Scientist: The target is the flagellar protein FliJ from Motilimonas: MADKALHLVLDQHKKHEQTASIEFAQAQQQLAEFRKQFANLQNYRNQYLQQMHDKGASGLYADSFGHYQKFVAKLEAAMVQQQQALPQVMHQVDVKKRNWIAMQNKRKAVESLIEKREQAAQIKANKQEQKMLDEFANFQFYKKQQDSY

The starting binder is a nanobody, numbered sequentially along its chain: QVQLVESVGGLVQPGDSLRLSCAASGPTFSRYNMAWFRQVPGKEREFVSHIISVGVADYADSVEGRFTISRDSAKRTVYLQMNTLAPEDTAAYYCAAVNANRLFGYDPEEYDSWGQGTLVTVSS

In silico complex, binder last:
Amino acid sequence: MADKALHLVLDQHKKHEQTASIEFAQAQQQLAEFRKQFANLQNYRNQYLQQMHDKGASGLYADSFGHYQKFVAKLEAAMVQQQQALPQVMHQVDVKKRNWIAMQNKRKAVESLIEKREQAAQIKANKQEQKMLDEFANFQFYKKQQDSY
Amino acid sequence: QVQLVESVGGLVQPGDSLRLSCAASGPTFSRYNMAWFRQVPGKEREFVSHIISVGVADYADSVEGRFTISRDSAKRTVYLQMNTLAPEDTAAYYCAAVNANRLFGYDPEEYDSWGQGTLVTVSS
Repeated sequence: MADKALHLVLDQHKKHEQTASIEFAQAQQQLAEFRKQFANLQNYRNQYLQQMHDKGASGLYADSFGHYQKFVAKLEAAMVQQQQALPQVMHQVDVKKRNWIAMQNKRKAVESLIEKREQAAQIKANKQEQKMLDEFANFQFYKKQQDSY
Repeated sequence: QVQLVESVGGLVQPGDSLRLSCAASGPTFSRYNMAWFRQVPGKEREFVSHIISVGVADYADSVEGRFTISRDSAKRTVYLQMNTLAPEDTAAYYCAAVNANRLFGYDPEEYDSWGQGTLVTVSS
């Protein structure tokens, strides 16, 4: 009864730990996607700046020069927005990591308790077995005394 | 080698809204920068809007604030939401694409793939 209930609690904690592990992995993926998007934006910005330089040197796009400058500004604004959001994304990774570790510690504590109870039960079983062997030996000794006379 | 198919346009009243879509077939939609151009008979194609593969968009001055370009990678589709339409927006609208590894801009010749076009008429 008590051991069955304790194993049910262990199963619950294992489930919570698994959920926390998945959430941590999801937060890590979100951070990775954030950094990849920033790198992509930077690459586009550099490409557009190179195109502006090349076309400006040729003089062939004077009437569209303002459009390129405006678009580069939009890319830079998107990069700023990403950088401003980054601390919160990193914070979520830390929060999920700490929660996963907390759930892991709770699961380990229940496992330790179960192992402790099993060890105590084994010691008690060994003592009971030794007591029975001692009682059997005492009976054999007593019986020998009775049969000898 | 992407093939582009625009949605059916339409006849609308001034002030109305209309959404065009452009379905892309072929490999790797995510590697294309997409654009809309329009053409009034007797005039050259003019830039309307473009959107790069990471979702940042630009617009011609004449449509900024009224038109919105967006993309849906799962559906392999680019959209043009046209609000507050006016008679001067009457044109054939074309979807265009270029591989994102190439620089692109505001001239039609910079785009590799084109749709067949769809007519949008705003009554005067």

Where do they meet?

Colleague: On a helical surface of FliJ, around its aromatic residues Tyr44, Tyr48, Tyr68 and Phe71, with Lys74 alongside. The nanobody approaches mainly through its CDR2 and CDR3 loops. All structures and binding effects here are predictions from evaluating modelled interfaces, not measurements.

Scientist: Each step builds on the running best, initially the starting design. What does D58P in CDR2 do?

Colleague: It ranks worse. The binder's Asp58 lies against the target's Phe71 and forms a salt bridge with Lys74, whereas the proline variant has no reliable pose. Proline removes the charge and constrains the backbone, and either could matter.

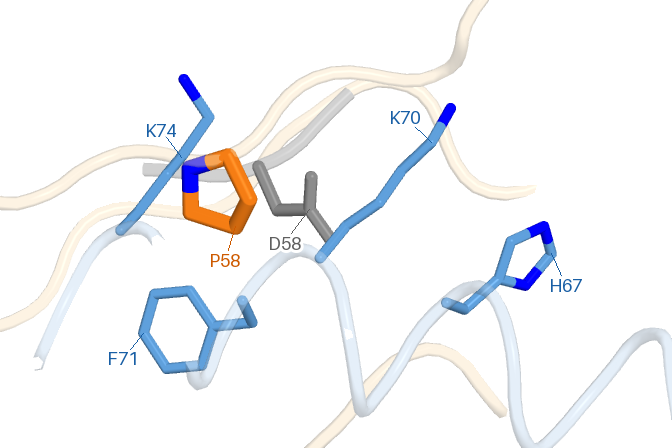
D58P near the target's Phe71 and Lys74, with the old side chain gray, the new one orange and target residues blue. These views use one predicted model apiece and draw its polar contacts as dashes; a bond that most other predictions lack is treated as absent in the text.

Scientist: And I52S/F104K, in CDR2 and CDR3?

Colleague: The pair ranks about the same and is not kept. Unlike isoleucine, the binder's Ser52 reaches only Tyr44 on the target, but Lys104 picks up Phe71 and a backbone hydrogen bond to Tyr48. CDR2 loses hydrogen bonds while CDR3 gains them, so the changes may cancel.

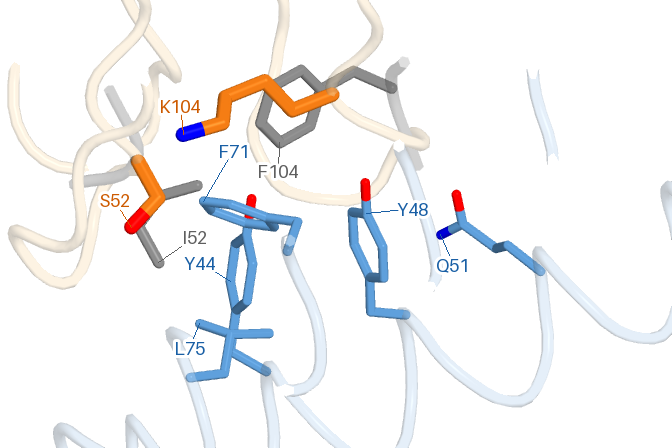
I52S/F104K with the target's Tyr44, Tyr48, Gln51 and Phe71.

Scientist: How does I52L/Y106W fare?

Colleague: It is a predicted gain and becomes the running best. The binder's Leu52 touches the target's Tyr44 and Phe71, as isoleucine does. At 106, tyrosine's hydrogen bond to the target's His67 backbone goes, but tryptophan covers Tyr48 and Phe71 as well as His67 and Tyr68. Its broad ring plausibly suits this aromatic patch, though neither mutation is tested alone. The binder's Phe104 also stops packing against Tyr48.

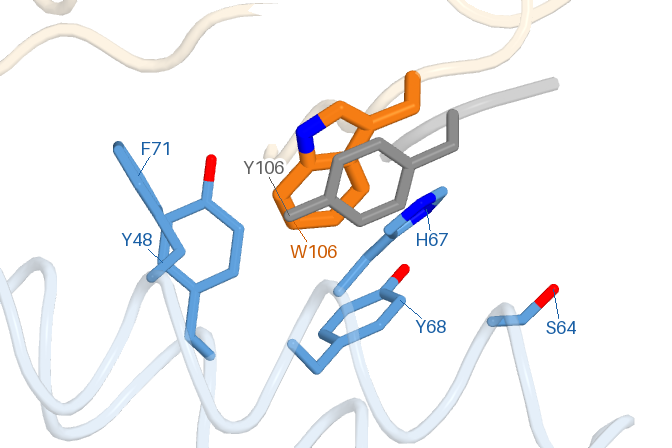
Y106W among the target's Tyr48, His67, Tyr68 and Phe71.

Scientist: What about L52M/Y59L, both in CDR2?

Colleague: That ranks far worse and is dropped. The binder's Leu52 sits against the target's Tyr44 and Phe71, while its Tyr59 only grazes Lys74. The variant cannot be placed with confidence. Flexible methionine may fit poorly, or Tyr59 may support the nanobody's own structure.

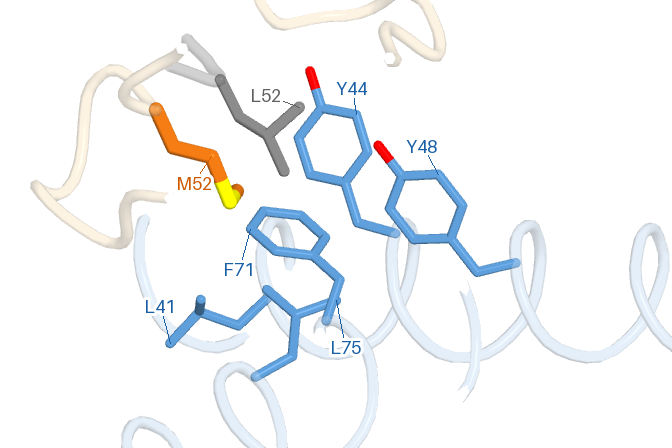
L52M near the target's Tyr44, Tyr48 and Phe71.

Scientist: Suppose we take D58Q/A100P, in CDR2 and CDR3.

Colleague: The ranking is essentially unchanged, so the running best stands. The binder's Gln58 keeps the contact with the target's Phe71 but loses the Lys74 salt bridge. Pro100 gives up alanine's faint contact with the target's Tyr44. The salt bridge seems dispensable, unless the proline compensates.

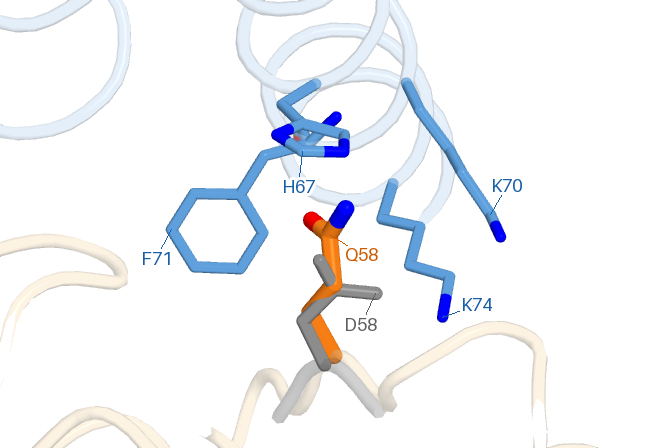
D58Q beside the target's Phe71 and Lys74.

Scientist: And an aromatic ring there, D58F?

Colleague: It is computed to be unfavorable. The binder's Phe58 rests on the target's Phe71 and Lys74, but the salt bridge goes, as do the links to Lys74 from the binder's Ala57 backbone and framework Glu64. Since glutamine appears tolerated, bulk disturbing the neighbors is a likelier explanation than lost charge alone.

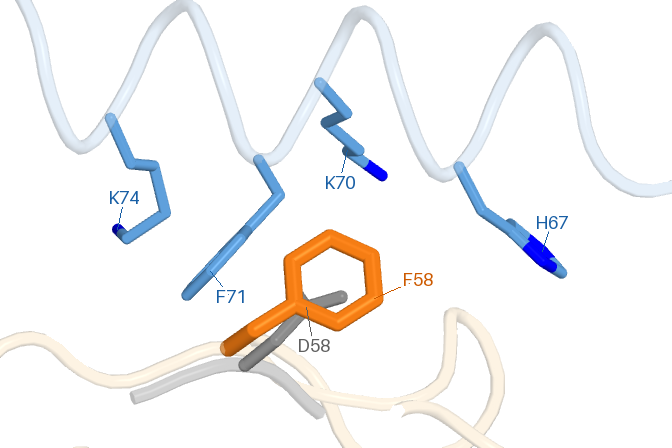
D58F beside the target's Phe71 and Lys74.

Scientist: What happens with D58Y/L103M?

Colleague: A predicted loss. The binder's Tyr58 hydrogen-bonds to the target's His67 and touches Lys70, Phe71 and Lys74, while Met103 in CDR3 keeps leucine's partners. Yet the salt bridge disappears, along with CDR2 backbone hydrogen bonds to the target's Gln37 and Lys74. A large ring may again unsettle the loop, although methionine could contribute. Neither ring is carried forward.

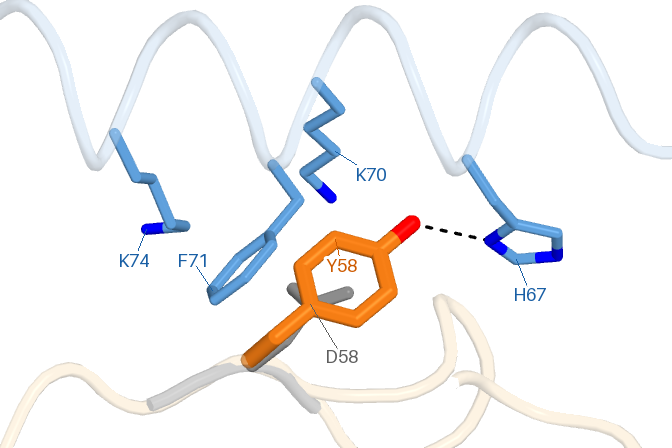
D58Y with the target's His67, Lys70, Phe71 and Lys74.

Scientist: What does S53A do in CDR2?

Colleague: It is expected to reduce affinity, so serine stays. The binder's Ser53 hydrogen-bonds to the target's Tyr44, which alanine merely brushes. The binder also loses Asn33's packing on Tyr44 and Val54's backbone bond to Gln37, suggesting that the hydroxyl helps seat this region.

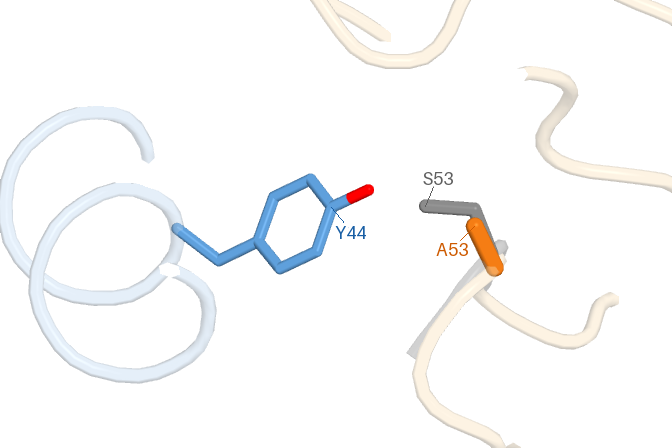
S53A next to the target's Tyr44.

Scientist: And N33K, in CDR1?

Colleague: It is computed to be neutral and is not adopted. The binder's Asn33 both packs against and hydrogen-bonds to the target's Tyr44, while lysine keeps only the packing. This bond seems to matter less than the one from position 53.

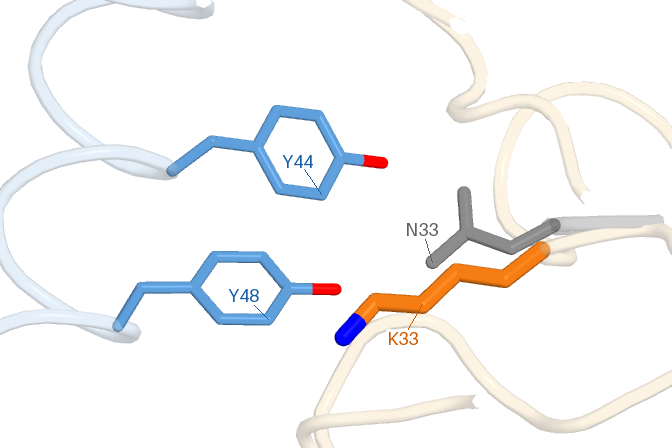
N33K near the target's Tyr44 and Tyr48.

Scientist: Where does L52K/D58E land?

Colleague: It is a large predicted loss and is discarded. No dependable pose emerges to compare with Leu52's packing or Asp58's salt bridge. Glutamate preserves the binder's charge at 58, so I suspect the lysine, which would bring a charge against the target's Tyr44 and Phe71. The pairing leaves that unproven.

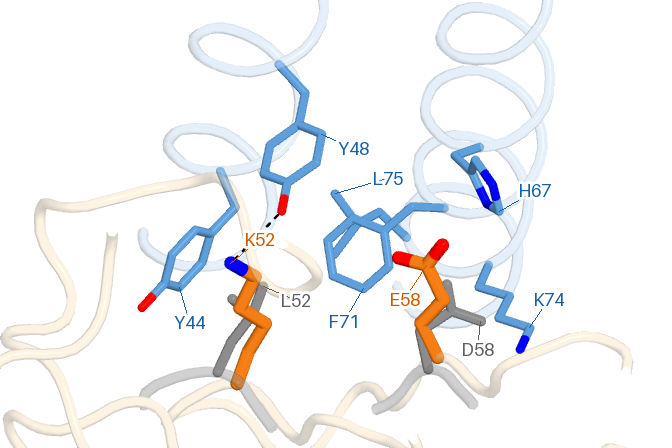
L52K/D58E with the target's Tyr44, Phe71 and Lys74.

Scientist: How about S53T/A100I?

Colleague: This ranks better and takes over as the running best. The binder's Thr53 preserves the hydrogen bond to the target's Tyr44, and Ile100 lightly touches Tyr44 and Gln47. The binder's Asp58 gains a salt bridge to Lys70 as its Glu64 loses one to Lys74. Both new side chains are beta-branched and might steady their loops, but the credit cannot be divided.

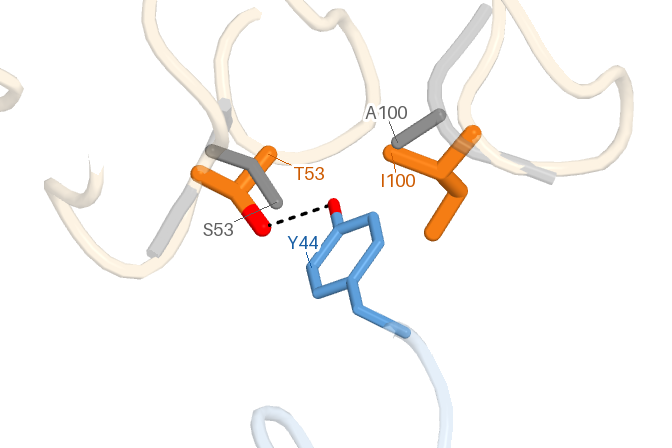
S53T/A100I around the target's Tyr44.

Scientist: And I100K/E110W, both in CDR3?

Colleague: The pair is computed to be unfavorable and is left behind. The binder's Lys100 only skims the target, as isoleucine does, and Trp110 finds no lasting partner where glutamate grazes the target's Tyr68. The binder's Val56 loses contact with Lys74, and its Leu103 with Gln47, though Phe104 gains contacts. The cost may be indirect.

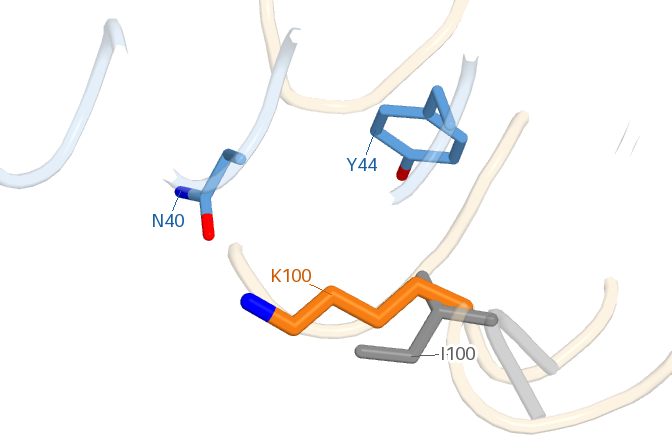
I100K near the target's Asn40 and Tyr44.

Scientist: What comes of V54F, in CDR2?

Colleague: It is expected to reduce affinity sharply, so valine stays. The binder's Val54 nestles among the target's Gln37, Asn40, Leu41 and Tyr44, with a backbone hydrogen bond to Gln37. With phenylalanine, no convincing pose is found. The ring is probably too large for that space.

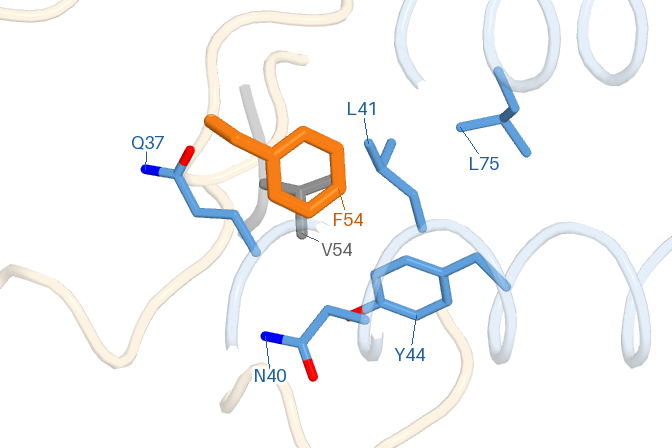
V54F with the target's Gln37, Asn40, Leu41 and Tyr44.

Scientist: And T53E/L103Q?

Colleague: That ranks worse, leaving the running best in place. The binder's Glu53 touches the target's Tyr44 without hydrogen-bonding to it. Gln103 gains a hydrogen bond to the target's Gln51 but loses leucine's packing on Gln47. The result echoes S53A, though either mutation could be responsible.

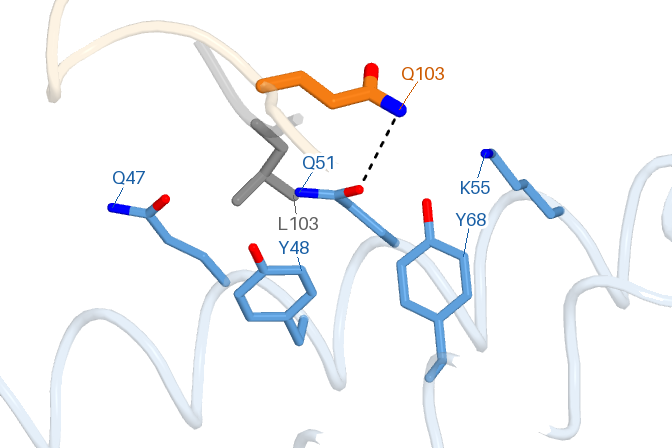
L103Q near the target's Gln47, Tyr48 and Gln51.

Scientist: What is the effect of V54A/F104M?

Colleague: No appreciable change is predicted, and neither is kept. The binder's Ala54 retains the target's Leu41 and Tyr44 but loses Gln37 and Asn40. Met104 keeps the backbone hydrogen bond to the target's Tyr48 and adds contact with Phe71. Position 54 seems to accept shrinking more readily than growing, although methionine may mask a cost.

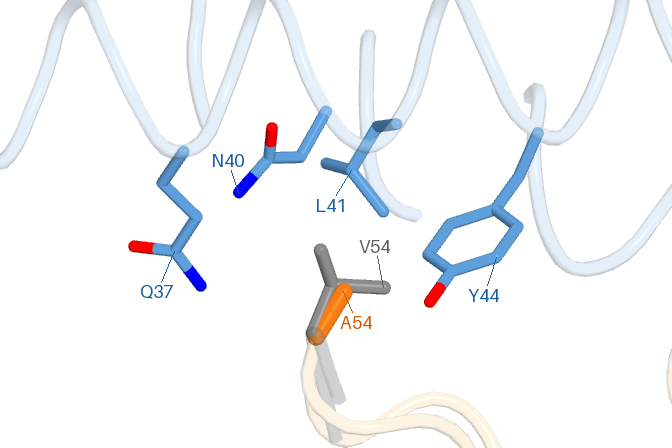
V54A with the target's Gln37, Asn40, Leu41 and Tyr44.

Scientist: And F104A by itself?

Colleague: It is expected to enhance affinity and becomes the running best. The binder's Phe104 now holds the target's Tyr48 only through a backbone hydrogen bond, which alanine keeps. Removing an idle ring may ease crowding near the binder's Trp106. The binder also regains the Glu64 bridge to Lys74 and loses its bridges to Lys70, so the contacts give no clear explanation.

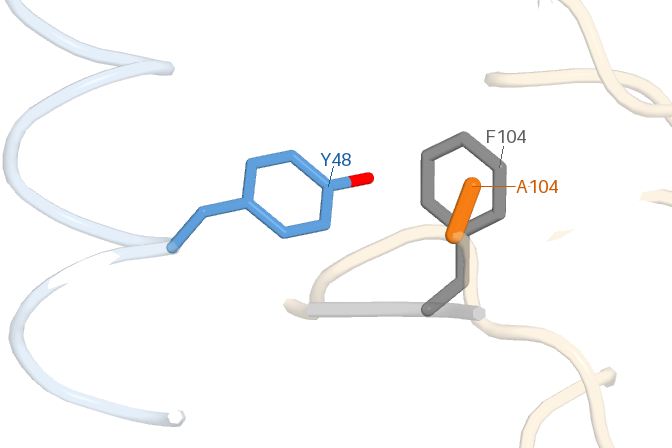
F104A beside the target's Tyr48.

Scientist: Which design is best overall?

Colleague: The one carrying I52L/S53T/A100I/F104A/Y106W. It ranks far better than the start, and its predicted interface is moderately confident: QVQLVESVGGLVQPGDSLRLSCAASGPTFSRYNMAWFRQVPGKEREFVSHILTVGVADYADSVEGRFTISRDSAKRTVYLQMNTLAPEDTAAYYCAAVNINRLAGWDPEEYDSWGQGTLVTVSS

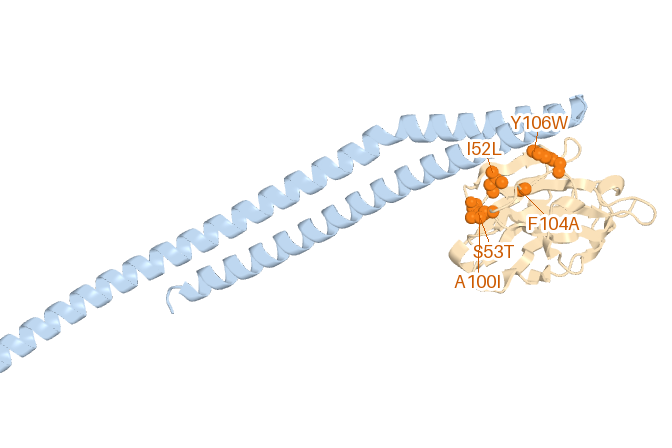
The final complex, with the target pale blue, the binder pale orange and side chains that differ from the start as orange spheres.

Scientist: So what does this target want from a binder?

Colleague: The predictions favor covering its aromatic residues with well-fitted nonpolar side chains. The binder's Leu52 spans the target's Tyr44 and Phe71, Val56 meets Phe71, Lys74 and Leu75, and Leu103 lies along Gln47, Tyr48 and Gln51. Trp106 covers Tyr48, His67, Tyr68 and Phe71, though its advantage is seen only together with Leu52.

They also favor a small hydroxyl-bearing side chain at binder position 53 to hydrogen-bond with the target's Tyr44, a compact one at 54, and alanine at 104, where the backbone makes the contact. At 58, aspartate pairs with the target's Lys74, though glutamine appears tolerated.

They argue against aromatic bulk at 54 or 58, proline at 58 and losing the hydroxyl at 53. Methionine and lysine at 52 also look risky, although each is seen only alongside another mutation.